# Redesigning a minibinder against a Kazal-like protein

The target, a Kazal-like domain-containing protein from Sophophora (possibly just one domain of it): MHMLLNVLLVSLVLGQVSARCPERCPDTEEVVWARSPFCNAYRNKCYFDKAKCQNPELTITSKFECQKYCATSCGAVYQPTGGIYNGVLKKFSNECEKLAHSCITGETFVDI

The starting binder, 88 residues long: DELLVQAIQKALVLIAQDIQIIRQRKRQREGGESEEERERDREEIRILMFALKIAKIQINYLKKKGNKEAKKLLEINEFSEEKLKKLQ

Folding the sequences together gives this model.
Amino acid sequence: MHMLLNVLLVSLVLGQVSARCPERCPDTEEVVWARSPFCNAYRNKCYFDKAKCQNPELTITSKFECQKYCATSCGAVYQPTGGIYNGVLKKFSNECEKLAHSCITGETFVDI
Amino acid sequence: DELLVQAIQKALVLIAQDIQIIRQRKRQREGGESEEERERDREEIRILMFALKIAKIQINYLKKKGNKEAKKLLEINEFSEEKLKKLQ
């Protein structure tokens, strides 16, 4: 009886931790390079973990290997987005252009 | 004044993250929102709009003192306000 209850309690705790995706991340820049299949630069491990929750195929790589797969062309879709980098707002015509810029430069943004 | 600039920068980043969280929740609930969920989002939006107004007062104080960072902070504040209004 007690052994089964303890197993259930441990399983519930572990399941809850495993199921949670971070909603808030620190704003420190400790870039993580990852692709699936296109390369993206993530501001830190927390941002990578958040993205991996949405795309389980996302795999950490080196900067050099990842940058071979930066997006080189974005559609002419106007859905403006922004990012904060070093206290400065930078605007992009769409998310693809923001991600491509980050991939090429290694500059990672806090989404806005 | 440097400490104030840093505090406003941090506050604006936290507000931006909260705006993204609300936006993502609304997207995930597309077509299935309860009235309780909508009212929670509206109240959180009101709180964030108020926080942006307070930050703007502080940014304008820095602007009056000739602080060079005030313009950058105002641009972030105004962009965040626009995004939040679209969620209302």

The site has two parts. Binder helix 1 runs past a target loop carrying E23, R24, C25 and D27, and reaches the target's terminal residues, V110 to I112. Binder helix 3 lies against target strands bearing G82, I84, V88, L89 and K91.

All structures and outcomes here are computed by a model, and none is measured in an assay. Each candidate is compared with the parent sequence, the best design up to that point.

## Contacts on both binder helices

The first candidate is D18K+E75W. Binder D18 forms a salt bridge with target R24, while binder E75 only grazes target L89. Should this pair be adopted, the target is predicted to be held more weakly. The model cannot place the candidate with confidence, so its contacts are unknown. Lysine would put a positive charge beside an arginine, a plausible cause, although the bulky tryptophan may also contribute.

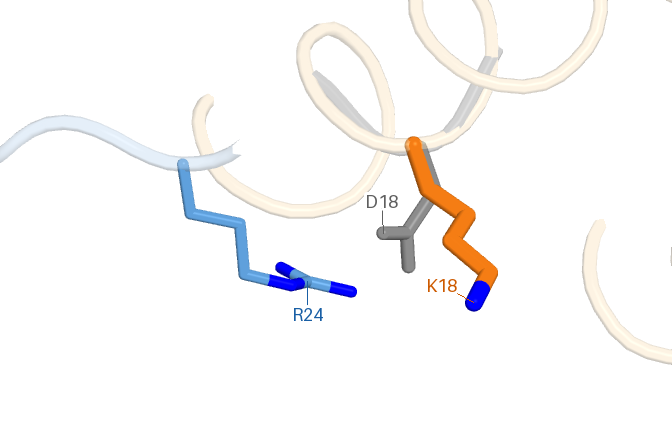
D18K beside target R24, overlaid on the parent's pose, with the old side chain gray, the new one orange and the target's residues blue. These views use one predicted model apiece and draw its polar contacts as dashes; the text counts only contacts that most of the models share.

F79D alters a binder phenylalanine that rests on target G82, L89, K91 and I112. In the model, this change seems to diminish affinity, and no reliable complex emerges. Aspartate might look like a partner for K91, but it is small and costly to shield from water, and probably cannot replace a ring spread across several residues.

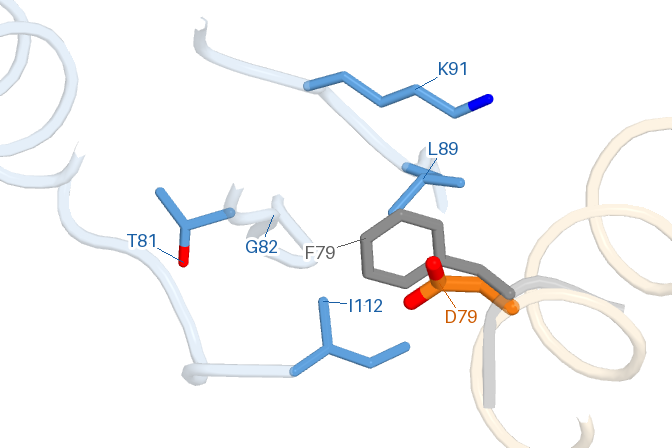
F79D overlaid on the parent's pose, with target T81, G82, L89, K91 and I112.

In K10Y+I21K, binder K10 starts in a salt bridge with target D27, and binder I21 lies against target E23 and R24. What the pair produces is weaker predicted binding, with an uncertain pose. Tyrosine cannot keep the salt bridge, and lysine brings a charge near R24, so either change could be responsible.

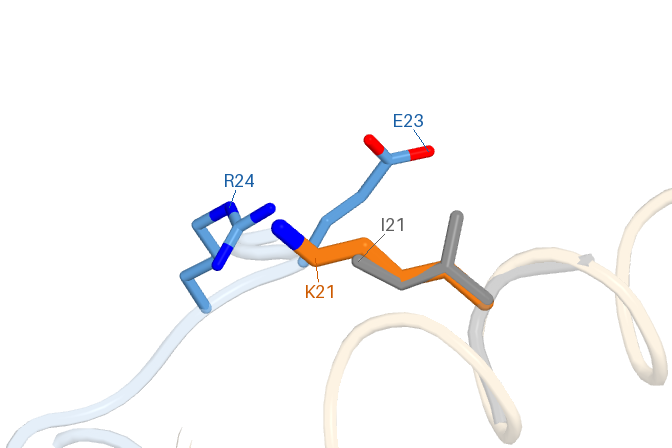
I21K overlaid on the parent's pose, with target E23 and R24.

## Helix 1 and the charged loop

L14E replaces a binder leucine that just brushes target R24. If this change were made, binding would be expected to improve, so it enters the parent sequence. The pose shifts, yet E14 still makes only marginal contact with R24. A negative charge near that arginine may help at a distance, but the direct contacts do not explain the gain.

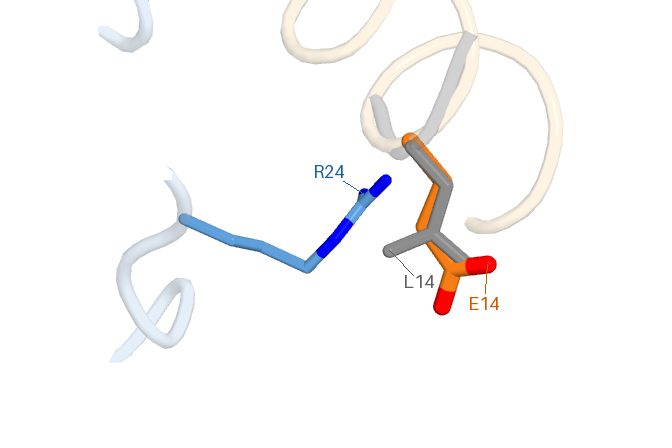
L14E beside target R24.

I21R+R25F involves two binder residues that now meet target E23: I21 through packing and R25 through a salt bridge. Should both changes be adopted, the target is predicted to be held far more weakly. The new pose is too uncertain to read. Arginine at 21 evidently fails to compensate in this pairing, perhaps because its charge is badly placed, or because phenylalanine at 25 leaves E23 without its partner.

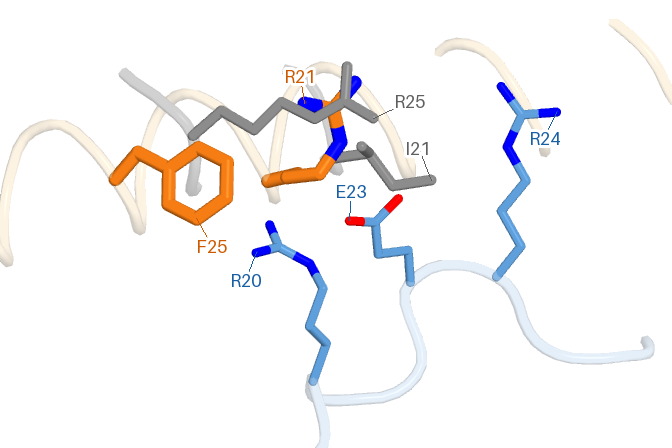
I21R+R25F with target R20, E23 and R24.

## Helix 3 and the strand surface

I76N+F79M alters binder I76, which sits on target I84 and L89, and binder F79, which now covers target T81, G82, L89, K91 and I112. Together the changes seem to diminish predicted affinity sharply, and the model finds no convincing arrangement. One makes a hydrophobic contact polar and the other removes a ring, but this candidate cannot separate their effects.

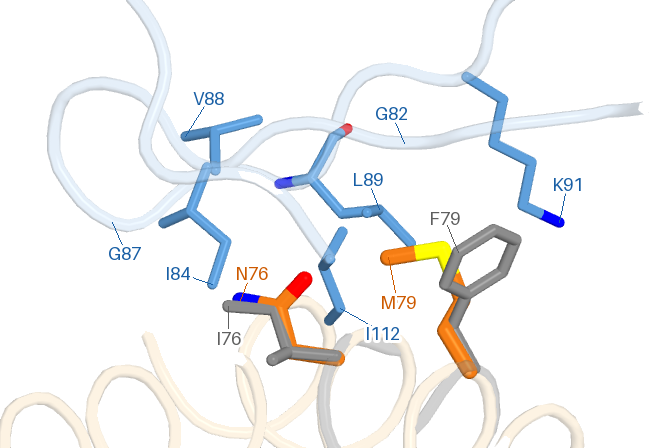
I76N+F79M overlaid on the parent's pose, with target G82, I84, G87, V88, L89, K91 and I112.

I76A shortens the binder side chain lying on target I84 and L89. What it produces is much weaker computed binding, without a dependable pose. Alanine is nonpolar and suits a helix, so the likely problem is size: a methyl group cannot fill the space that isoleucine occupies.

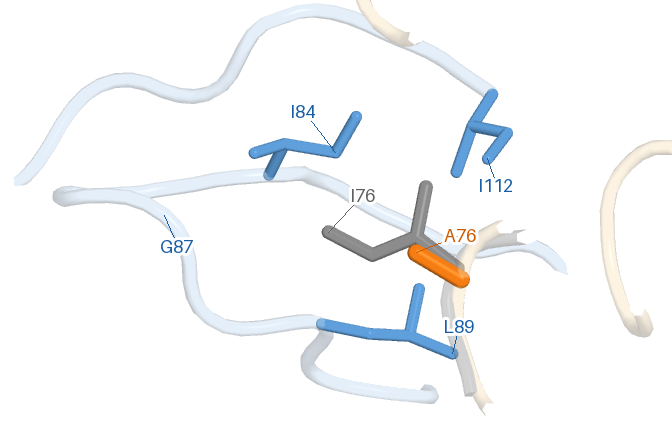
I76A overlaid on the parent's pose, with target I84, G87, L89 and I112.

F79M, taken alone, swaps the binder's ring over target G82, L89 and their neighbors for a flexible chain. If it were made, binding is predicted to be severely compromised. The complex is again uncertain. This change is enough to account for the loss with I76N+F79M, and suggests that position 79 needs more than hydrophobicity. Glycine has no side chain, so G82 leaves a stretch of backbone that a flat ring may cover especially well.

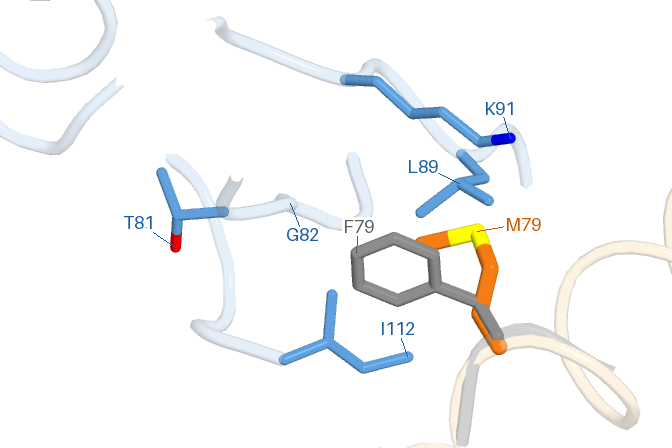
F79M overlaid on the parent's pose, with target T81, G82, L89, K91 and I112.

V13K+I76K puts a lysine on each helix. Binder V13 contacts target D27 and V110, and binder I76 contacts target I84 and L89. Should these be adopted, the model expects a far weaker hold on the target, and it settles on no trustworthy pose. Any attraction between K13 and D27 is presumably outweighed by the cost of pressing charges against nonpolar side chains.

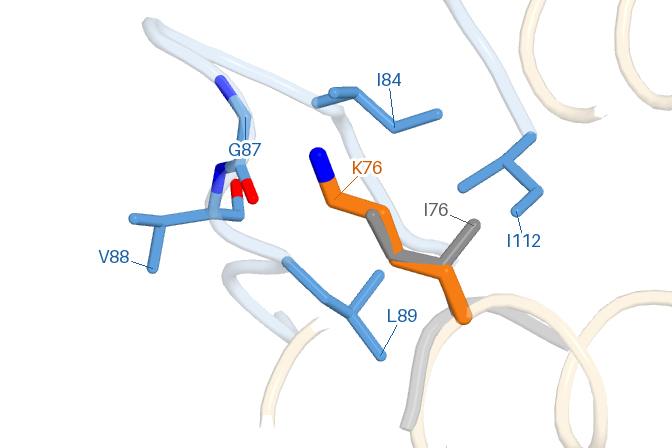
I76K overlaid on the parent's pose, with target I84, G87, V88, L89 and I112.

I21L+F79N changes the binder isoleucine against target E23 and the phenylalanine on the target's strands. The pair seems to cut predicted affinity greatly and leaves the docking unresolved. Small, polar asparagine is the stronger suspect, given the other substitutions at 79. The milder I21L cannot be judged separately.

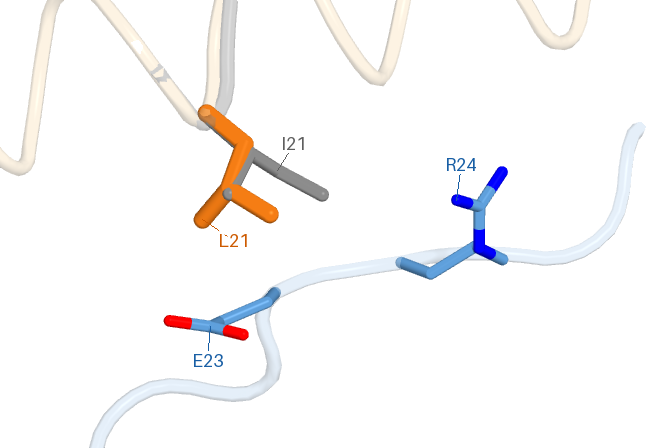
I21L overlaid on the parent's pose, with target E23 and R24.

## Around target R24 and C25

In E14D+Q17R, binder E14 is only lightly in contact with target R24, whereas binder Q17 hydrogen bonds to the backbone of target C25. What these changes produce is weaker modelled binding, with no firm placement. Arginine may disrupt that backbone bond while adding positive charge near R24. Aspartate keeps the charge at 14, but is shorter and less favorable in a helix.

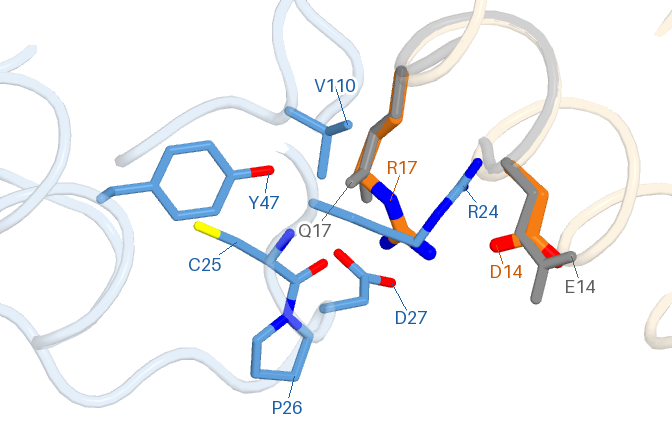
E14D+Q17R overlaid on the parent's pose, with target R24, C25, P26, D27, Y47 and V110.

D18E+Q24L lengthens the binder acid paired with target R24 and replaces binder Q24, which scarcely reaches target Q54. If both changes were made, binding would be expected to improve greatly, and this candidate becomes the parent sequence. E18 keeps the salt bridge, while L24 has no consistent contact with the target.

The pose shifts: binder Q17 now also leans on target R24, and binder I76 reaches target G87. Less favorably, binder R25 approaches the like-charged target R24, and binder Q20 loses a hydrogen bond to the backbone of target I112. Glutamate and leucine both favor helices and might steady helix 1, but neither can be credited alone.

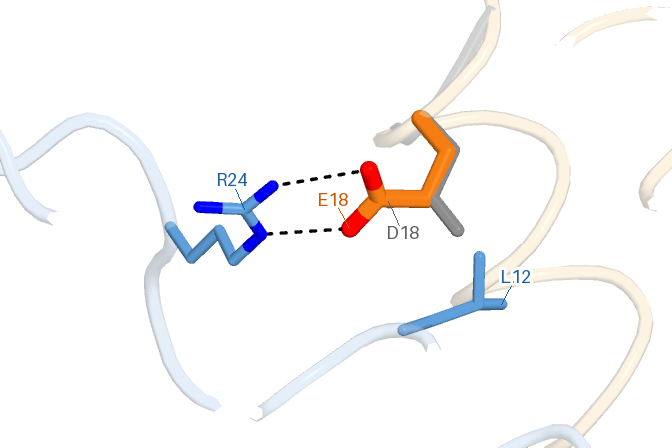
D18E with target L12 and R24, the earlier binder overlaid on the new pose.

## The rim and core of the site

E75M changes a binder glutamate that makes only glancing contact with target L89. Should it be adopted, the target is predicted to be held much more weakly. No credible pose results, and such a slight original contact does not explain the loss. The glutamate may matter through overall charge or through the binder's own structure.

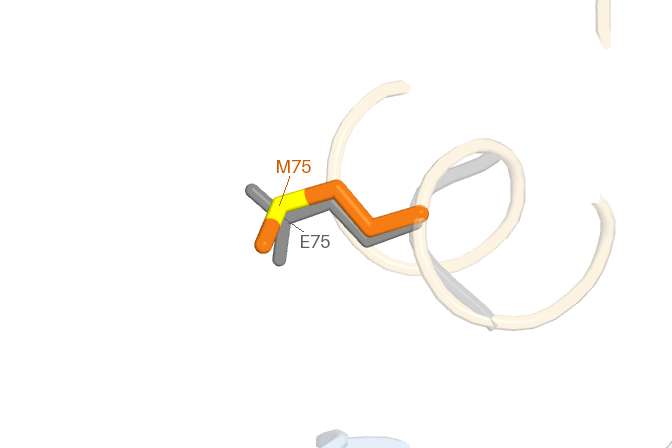
E75M overlaid on the parent's pose, with no target residue near enough to be drawn.

E14L+Q17V returns leucine to binder position 14, where glutamate now skims target L9. It also replaces binder Q17, which lies along target R24 and hydrogen bonds to the backbone of target C25. In the prediction, the pair seems to diminish affinity steeply, leaving the binder's position in doubt. Valine's side chain cannot form that hydrogen bond, and reversing the earlier favorable change at 14 probably adds to the cost.

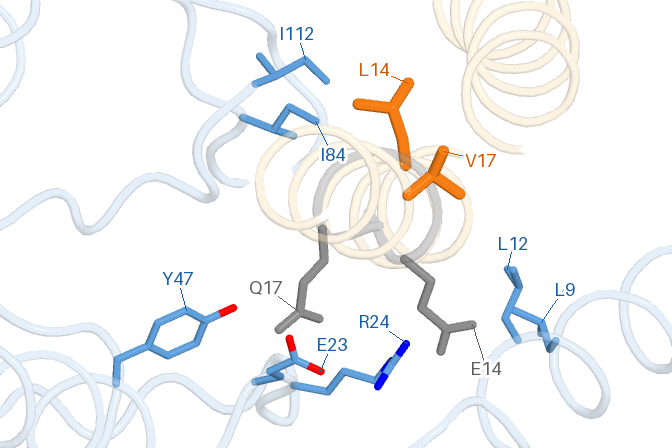
E14L+Q17V overlaid on the parent's pose, with target L9, L12, E23, R24, Y47, I84 and I112.

E18D+F79W restores aspartate at the binder's salt bridge with target R24 and enlarges the binder ring lying on target G82, L89, K91 and I112. What this produces is tighter predicted binding, so both changes pass into the parent sequence. D18 retains the bridge. W79 keeps the phenylalanine's partners, adds target T81 and hydrogen bonds to the backbone of target I112.

As the pose shifts, binder I19 meets target I112, binder K83 leaves it, and binder R25 is no longer close to target R24. Tryptophan's broader ring and its NH donor offer an appealing explanation, although the change at 18 may share in the gain.

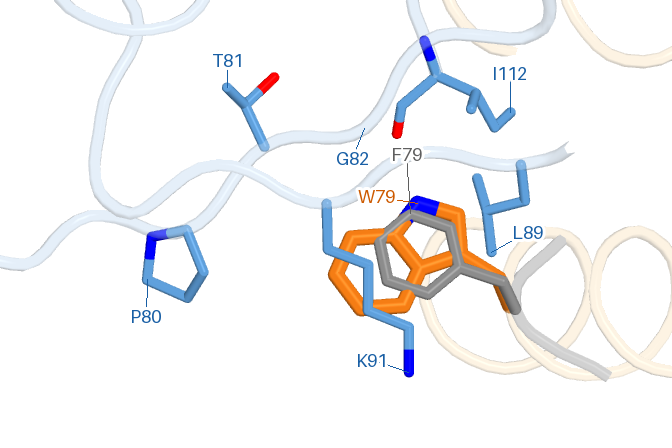
F79W with target P80, T81, G82, L89, K91 and I112.

R25H replaces the binder arginine that forms a salt bridge with target E23. If it were made, the model expects binding to be badly compromised, so the parent sequence is kept. H25 still touches E23 and hydrogen bonds to it, but histidine is shorter and mostly neutral, and the salt bridge is gone. Binder Q9 and I76 also lose contact with target G87, as does binder I19 with target I112. The charge pair may therefore help position the whole binder.

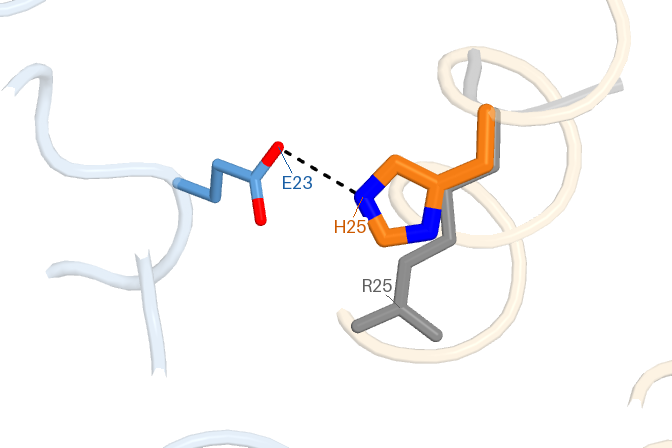
R25H beside target E23, the earlier binder overlaid on the new pose.

## What the target wants

The best design overall is: DELLVQAIQKALVEIAQDIQIIRLRKRQREGGESEEERERDREEIRILMFALKIAKIQINYLKKKGNKEAKKLLEINEWSEEKLKKLQ

It differs from the start by L14E+Q24L+F79W, with position 18 back at aspartate. Its interface is modelled with confidence, and its predicted binding is far stronger than that of the starting binder.

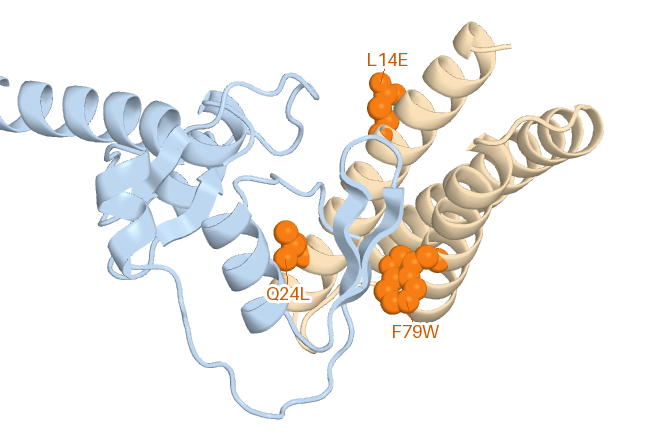
The final complex, with the target pale blue, the binder pale orange and the side chains that differ from the start as orange spheres.

On binder helix 3, the predictions favor a large aromatic at 79, with tryptophan in the best design, and a bulky hydrophobic residue such as isoleucine at 76. These cover the target surface around G82, I84, L89 and I112. Candidates that shrink these side chains or make them polar are all predicted to bind more weakly.

On binder helix 1, the predictions favor complementing the target's loop with an acid at 18 for R24, arginine at 25 for E23 and glutamine at 17 for the backbone of C25. Nonpolar V13 and I21 add packing, although the evidence on 13, 17, 18 and 21 comes only from paired changes. At the rim, the model prefers glutamate at binder positions 14 and 75, even though both make little direct contact.

The predictions argue against adding positive charge at binder positions 17, 18 or 21, giving up the salt bridge to target E23, removing the ring at 79, or assuming that a lightly contacting residue is free to change.